# Reshaping a nanobody against a LAGLIDADG protein

Let us begin with the surface the nanobody covered: a helical patch where exposed leucines and a proline lay among glutamines and acidic side chains. It belonged to our target, a bacterial homing endonuclease LAGLIDADG domain-containing protein. The structures were predictions, and the effect of each change was computed from them, not measured.

Here is the target: MLSNTEAAYLAGIIDGEGTITLTKMHKGEHRRPIISIASTDKDLLFYIQHLVGGYITSKKNYKPSIHKDSFVLTIKNKQDLFNILKEIAPYLIISHKKKRASLILERYNELTPRNGKYTPETQLLKQQFEDEFLSIK

And here is the starting nanobody: QLQLVESGGGLVQAGGSLRLSCTASGRTGPMGWFRQGPGKEREFVALISRRGDSTYYADSVKGRFTISRDNAKNTLYLQMNSLKSEDTAVYYCAAVPYLYFGEPPKVYWGKGTRVTVSS

In silico complex, binder last:
Amino acid sequence: MLSNTEAAYLAGIIDGEGTITLTKMHKGEHRRPIISIASTDKDLLFYIQHLVGGYITSKKNYKPSIHKDSFVLTIKNKQDLFNILKEIAPYLIISHKKKRASLILERYNELTPRNGKYTPETQLLKQQFEDEFLSIK
Amino acid sequence: QLQLVESGGGLVQAGGSLRLSCTASGRTGPMGWFRQGPGKEREFVALISRRGDSTYYADSVKGRFTISRDNAKNTLYLQMNSLKSEDTAVYYCAAVPYLYFGEPPKVYWGKGTRVTVSS
């Protein structure tokens, strides 16, 4: 559970350096939500990891004499991701990130059966949701 | 409202091929194929995203069926190869309208085209 100041801080970081998206984890499956935060500052990512979890990986640096190494914190655990979005959504400012957060919170679970068994209608409506979501820039 | 008309069904020998078409009366979002065999519930066959860049298939048809679309013609296709008697069914086209206003859109259905696979 984040304090109001922690939620506002994290929303600011996600507005500036984060991505809220849907991605395929496996070929032939519907997309799942993730949050990623990229930074050259490990201390920032370690602090966020302490608050909300996730895992940190290195990005490849093709020009190390010019560019600093960079890192990505990724959140893909569904419960963690939903808890974060609920707490930060009121503080997000960038309109496309706010709209993406709202779509996940409002629509993802109703279109994603727990047992993985989709009705015919839900199959198509899930794909419509993904199409709408990915059209938001 | 959105109307869907399937065509291309017929009688075919096991191992043969058929190509189904579905023409929509207007622009659509995602589209899909479903089928209902004798005495069975309607089941998922394949779906395709609005832009055609994502496809999904039932396990029973993977590698044998290919879904595609031509958005300029508002037409959905299903290429069915290596047909088996188990593929005998009425095949239905389904689509979501292109325009969507905040609430869940309706899924529209065609009336179906019959495919019979003889041994």

At the outset, binder residues F34, P105, V107 and W109 covered the target from P120 to L125. Further along the helix, binder P30, L47, S49 and V96 gathered around target Q127 and Q128, and binder R50 reached D131. We will compare each mutant with the baseline, meaning the best design up to that point.

## L47I

Binder L47, a framework residue, rested against target Q127. Exchanging it for isoleucine was predicted to be neutral, and the baseline stayed. I47 also reached target Q123 and L124, while binder R50 stopped packing against D131, so contacts were redistributed with no evident benefit.

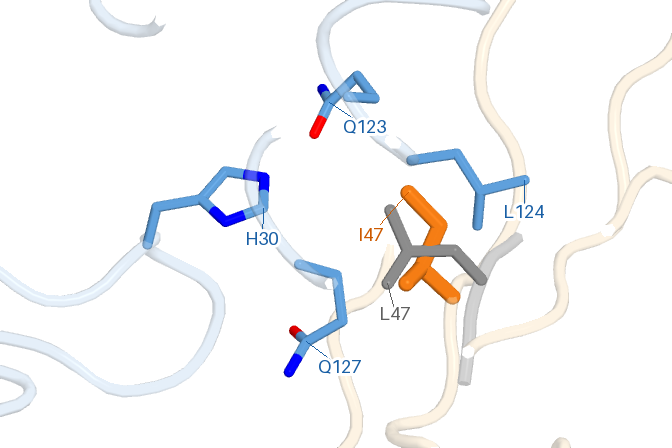
L47I beside target H30, Q123, L124 and Q127, with the old side chain in gray, the new in orange and target residues in blue. These views use one predicted model apiece and draw its polar contacts as dashes; the text goes by what most predictions agree on, which may be fewer bonds.

## S49L/V107H

Binder S49 touched target Q127, and V107 lay across target E121, L124 and L125. Changing both brought a large predicted loss, with no reliable placement of the nanobody. Leucine may have crowded the serine's space, or polar histidine may have suited the target's leucines poorly.

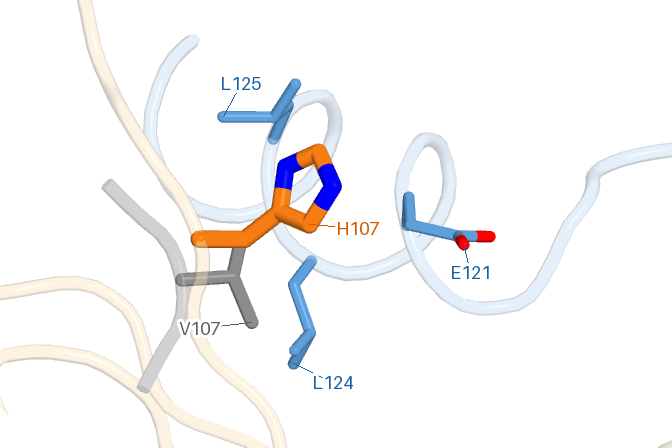
V107H with target E121, L124 and L125.

## P30V/E103D

Binder P30 sat against target Q127 and Q128, whereas E103, in the long CDR3 loop, had no consistent partner. This mutant was predicted to destabilize the complex severely, and its geometry was too uncertain to read. We might suspect the loss of proline's rigidity, although the pair did not isolate it.

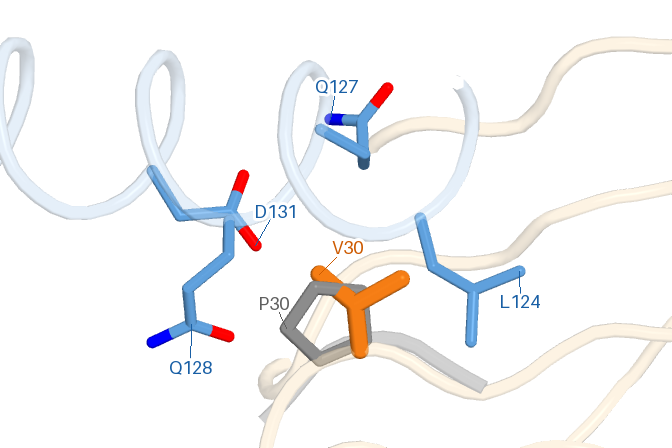
P30V with target L124, Q127, Q128 and D131.

## S49R/V96E

Now consider two new charges, replacing binder S49 beside target Q127 and binder V96 against target L124 and Q128. The predicted effect was strongly negative, and no dependable arrangement emerged. Burying glutamate against a leucine is generally costly, and arginine's bulk could have been a problem too.

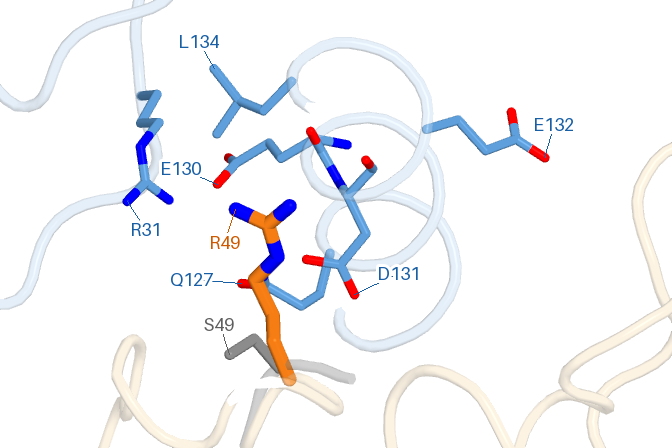
S49R, laid onto the earlier design's pose, with target R31, Q127, E130, D131, E132 and L134.

## F101Y

This change added a hydroxyl to binder F101, a CDR3 residue with no lasting hold on the target. It was predicted to be beneficial, and Y101 entered the baseline. The tyrosine found no regular partner either, and binder R50 lost its packing against target D131, so the contacts did not explain the gain.

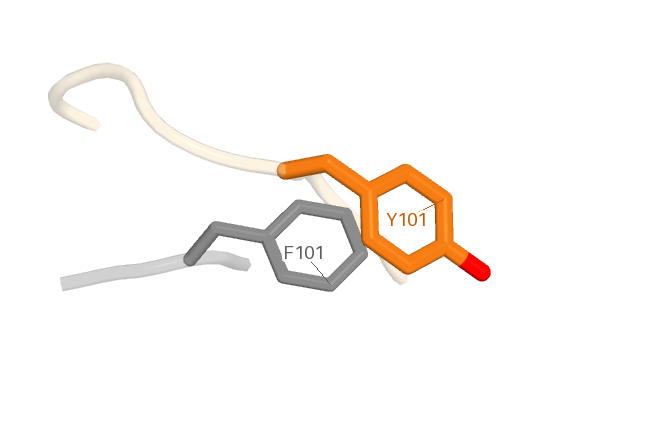
F101Y, with the old binder laid onto the new pose and no target residue near enough to draw.

## P30M

Here methionine replaced the binder proline that lay against target Q127 and Q128. The result was a predicted loss, so proline stayed. M30 added contact with target L124 and a backbone hydrogen bond to Q128, and new bonds formed elsewhere. However, binder R50 and S54 lost their hydrogen bonds to target D131 and R31, and the trade apparently did not pay.

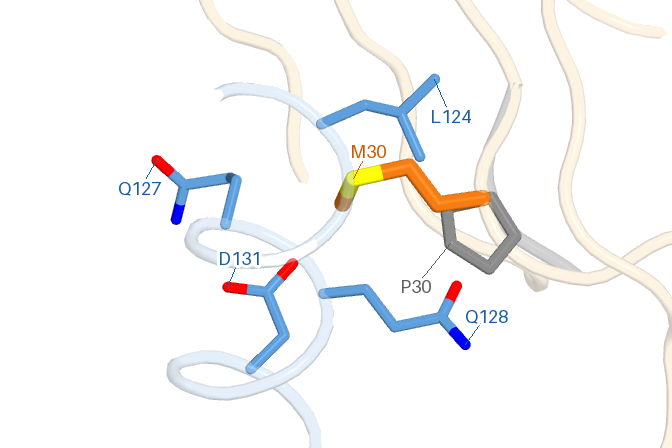
P30M with target L124, Q127, Q128 and D131, the old binder laid onto the new pose.

## L99R

Binder L99, in CDR3, made no persistent contact with the target. Putting arginine there was predicted to be neutral, and the change was not kept. R99 was equally unengaged, which probably explained why the new charge mattered so little.

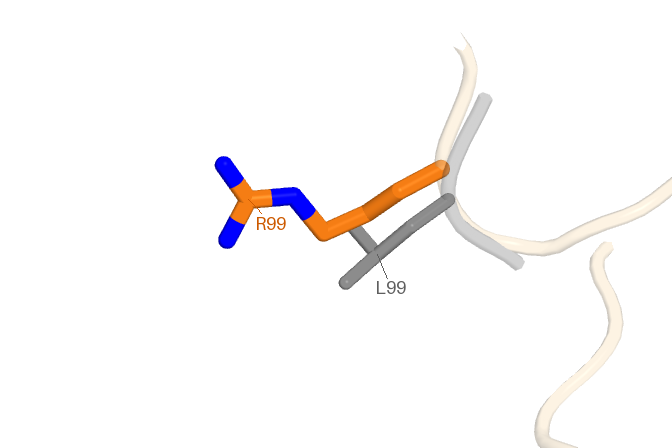
L99R, with no target residue close enough to show.

## R50L/P97S

Binder R50 made a backbone hydrogen bond to target D131, while P97 had no regular target partner. Together these changes were predicted to stabilize the complex, and both joined the baseline. L50 kept the bond, which evidently did not require arginine. Yet S97 gained no contact, and binder Y100 lost a hydrogen bond to target E132, leaving the improvement unexplained.

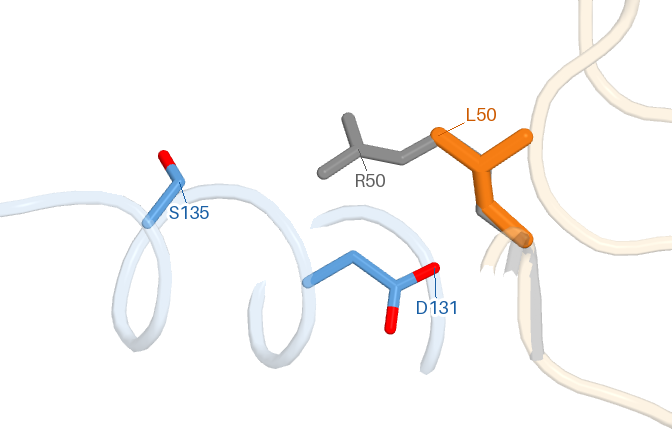
R50L with target D131 and S135.

## L99R/E103D

Neither binder L99 nor E103 consistently touched the target in this baseline. The predicted effect of changing both was negligible, and neither change was retained. R99 now formed a salt bridge with target E132 but also approached the positive charge of target R107, so attraction and repulsion may have cancelled. Binder D103 remained without a partner.

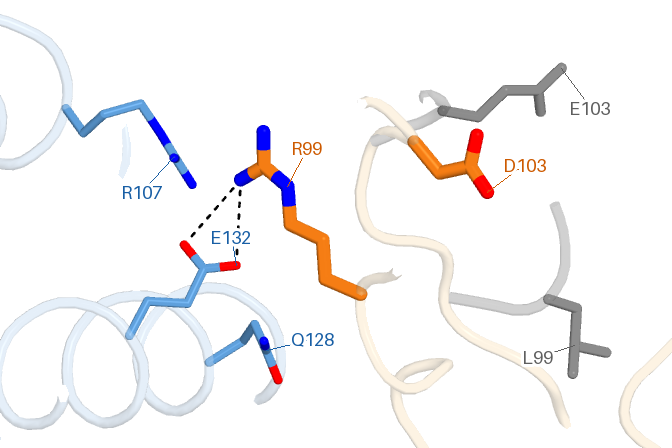
L99R/E103D with target R107, Q128 and E132, the old binder laid onto the new pose.

## P30H/S54Y

Two aromatic rings came in here, replacing binder P30 on target Q127 and Q128, and binder S54, which hydrogen-bonded to target R31. The pair was predicted to be deleterious. H30 formed hydrogen bonds to target Q128 and D131, and Y54 leaned on D131. But the R31 bond disappeared and binder F34 left target L124, losses that perhaps outweighed the new polar contacts.

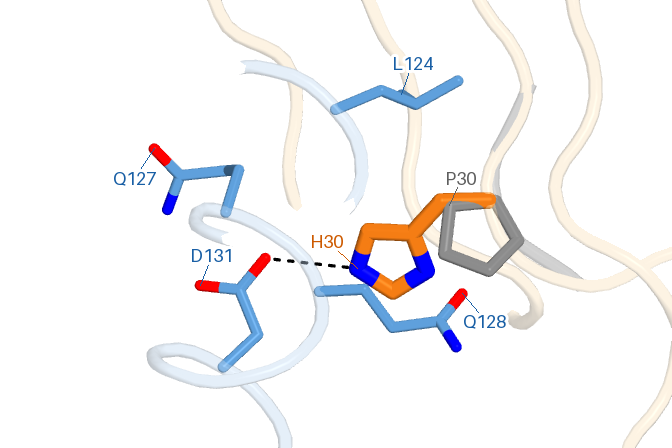
P30H with target L124, Q127, Q128 and D131, the old binder laid onto the new pose.

## P30Y/L50K/Y56K/Y98I

Binder P30 touched the two target glutamines, and L50 bonded to target D131. Binder Y56 lay against target K24 and G28 through H30 and hydrogen-bonded to Q127 and E130, while binder Y98 bonded to target Q128 and E132.

The predicted effect was negative. Y30 picked up hydrogen bonds to target Q128 and D131, but K50, K56 and I98 all lacked stable contacts. Removing two well-connected tyrosines was a plausible cause, though neither change was tested alone.

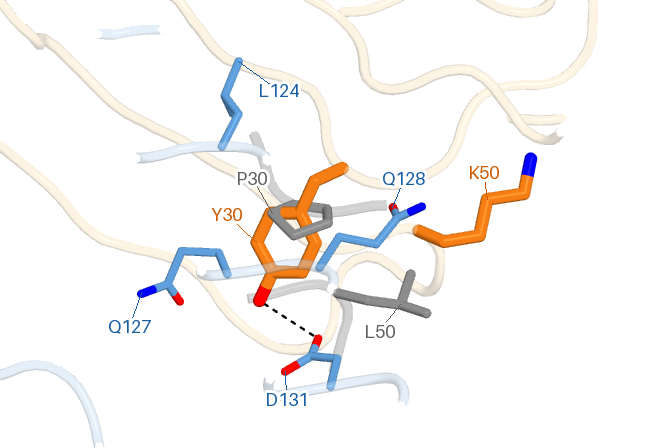
P30Y/L50K with target L124, Q127, Q128 and D131.

## S49R/Y98D

Binder S49 still adjoined target Q127, and Y98 still bonded to target Q128 and E132. A large predicted loss followed, and the nanobody could not be placed with confidence. Aspartate may have been repelled by target E132. Notice, too, that every mutant enlarging S49 had fared very badly, though always alongside another change.

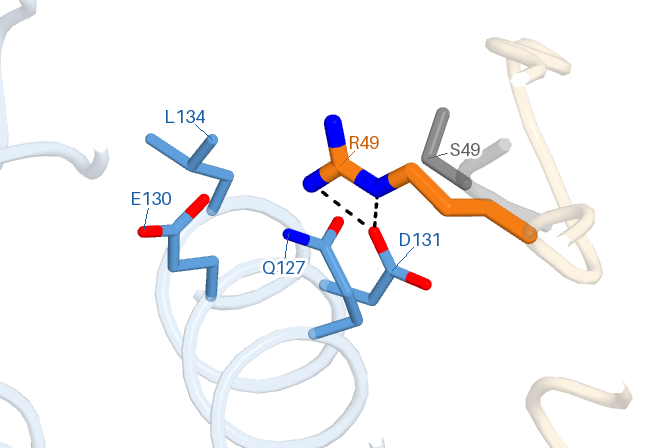
S49R with target Q127, E130, D131 and L134.

## P30M/L50E/V96A/Y100S

Going in, binder P30 touched target Q127 and Q128, L50 bonded to D131, and V96 met L124 and Q128; binder Y100 had no firm partner. This mutant was predicted to stabilize the complex and became the baseline.

The nanobody shifted. M30 reached target L124 and made a backbone hydrogen bond to Q128, A96 kept valine's partners, and E50 let go of D131. In CDR3, S100 hydrogen-bonded to target E132, and L99 gained a backbone bond to target R107. Recall that P30M alone had been a predicted loss. Perhaps the smaller alanine made room for methionine over L124, or the new loop contacts compensated; we cannot credit any single change.

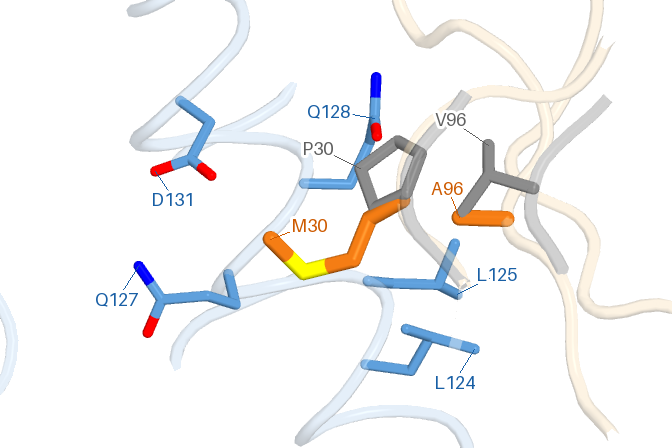
P30M/V96A with target L124, L125, Q127, Q128 and D131, the old binder laid onto the new pose.

## A96F

Binder A96 presented a methyl group to target L124 and Q128. Phenylalanine in its place was predicted to be highly deleterious, leaving no trustworthy model of the complex. Because the change came alone, we can assign the loss to this position, where the ring most likely did not fit.

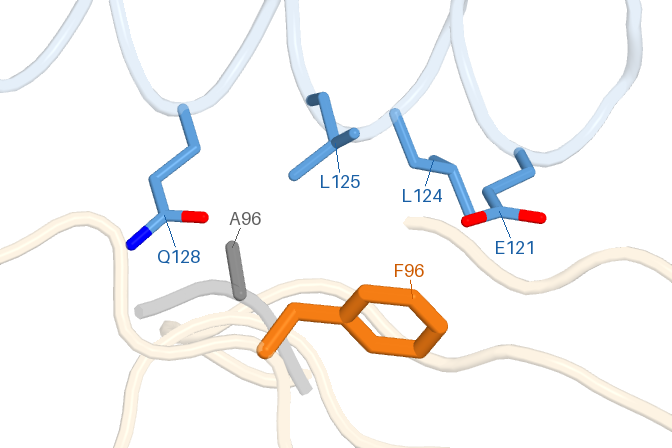
A96F with target E121, L124, L125 and Q128.

## E103R

By now, binder E103 made a backbone hydrogen bond to target R107. Reversing its charge produced no appreciable predicted gain or loss, and glutamate stayed. R103 preserved the bond, suggesting that this contact depended little on the binder's side chain.

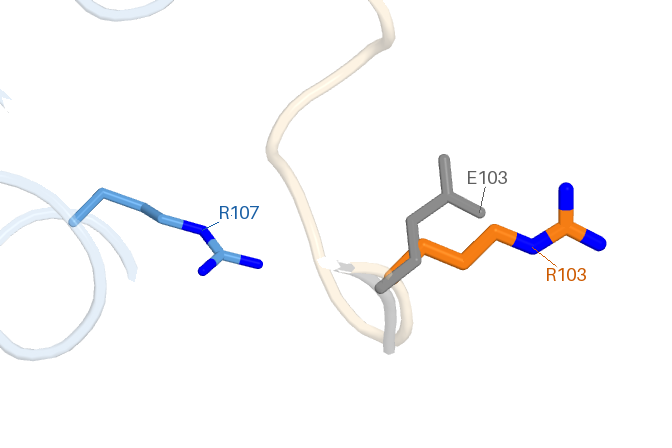
E103R with target R107.

## M30A/L99R

Binder M30 covered target L124, Q127 and Q128. Binder L99 now lay against target Q128 and F129, with backbone bonds to R107 and E132. Changing both was predicted to destabilize the complex.

The nanobody moved: A30 kept its backbone bond to target Q128 but packed only against Q127, R99 merely grazed the surface, and binder S100 lost its bonds to target E132. Arginine had been tolerated when L99 was idle, but here it may have cost useful packing, as may the shortening of M30.

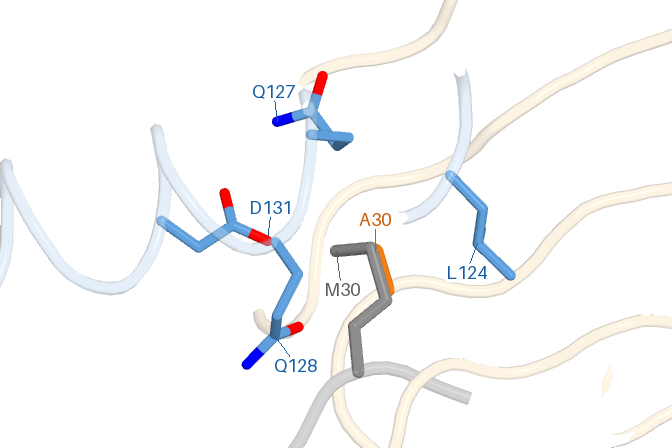
M30A with target L124, Q127, Q128 and D131.

## S54H/Y56S/A96V/Y101H

On the binder, S54 just brushed target D131, Y56 hydrogen-bonded to Q127 and D131, A96 met L124 and Q128, and Y101 had no fixed partner. The predicted effect was negative, so the baseline stood.

H54 bonded to target Q127 and V96 added L125, but S56 lost the tyrosine's contacts, and binder L99 gave up target R107, Q128 and F129. Losing Y56 may have been responsible, or valine may have nudged CDR3 out of place.

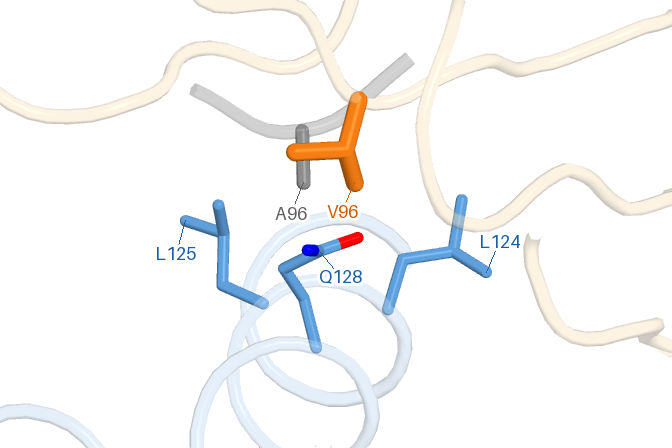
A96V with target L124, L125 and Q128.

## P30M/R50E/V96A/P97S/Y100S/F101Y together

These accumulated changes made the best design. It showed a large predicted gain over the start, although confidence in its modelled interface was only moderate.

Its sequence was: QLQLVESGGGLVQAGGSLRLSCTASGRTGMMGWFRQGPGKEREFVALISERGDSTYYADSVKGRFTISRDNAKNTLYLQMNSLKSEDTAVYYCAAASYLSYGEPPKVYWGKGTRVTVSS

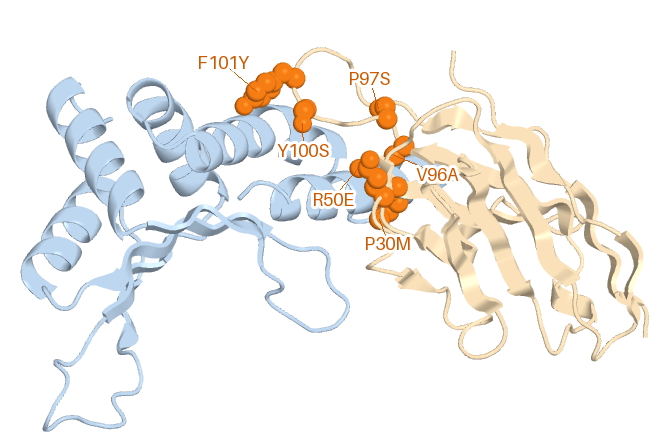
The whole final complex, with the target pale blue, the binder pale orange and side chains that differ from the start as orange spheres.

## What this target wanted from a binder

The predictions favored nonpolar cover for target P120, L124 and L125, supplied by binder F34, P105, V107 and W109. Beside it they favored a small side chain at binder position 96, with alanine in the best design and valine workable. Methionine at binder position 30 spanned target L124, Q127 and Q128, but figured in a gain only with accompanying changes.

Around that core, the favored design offered hydrogen bonds, from binder Y56 to target Q127 and D131 and from binder S100 to target E132. Binder L99 combined backbone bonds with packing against target Q128 and F129, while binder position 103 tolerated either charge.

The clearest thing to avoid was a bulky ring at binder position 96. With less certainty, since those changes came in groups, the predictions also argued against enlarging S49, putting a charge at 96 or histidine at 107, and removing Y56 or Y98. Above all, a new contact was worth judging against what the rest of the nanobody gave up to make it.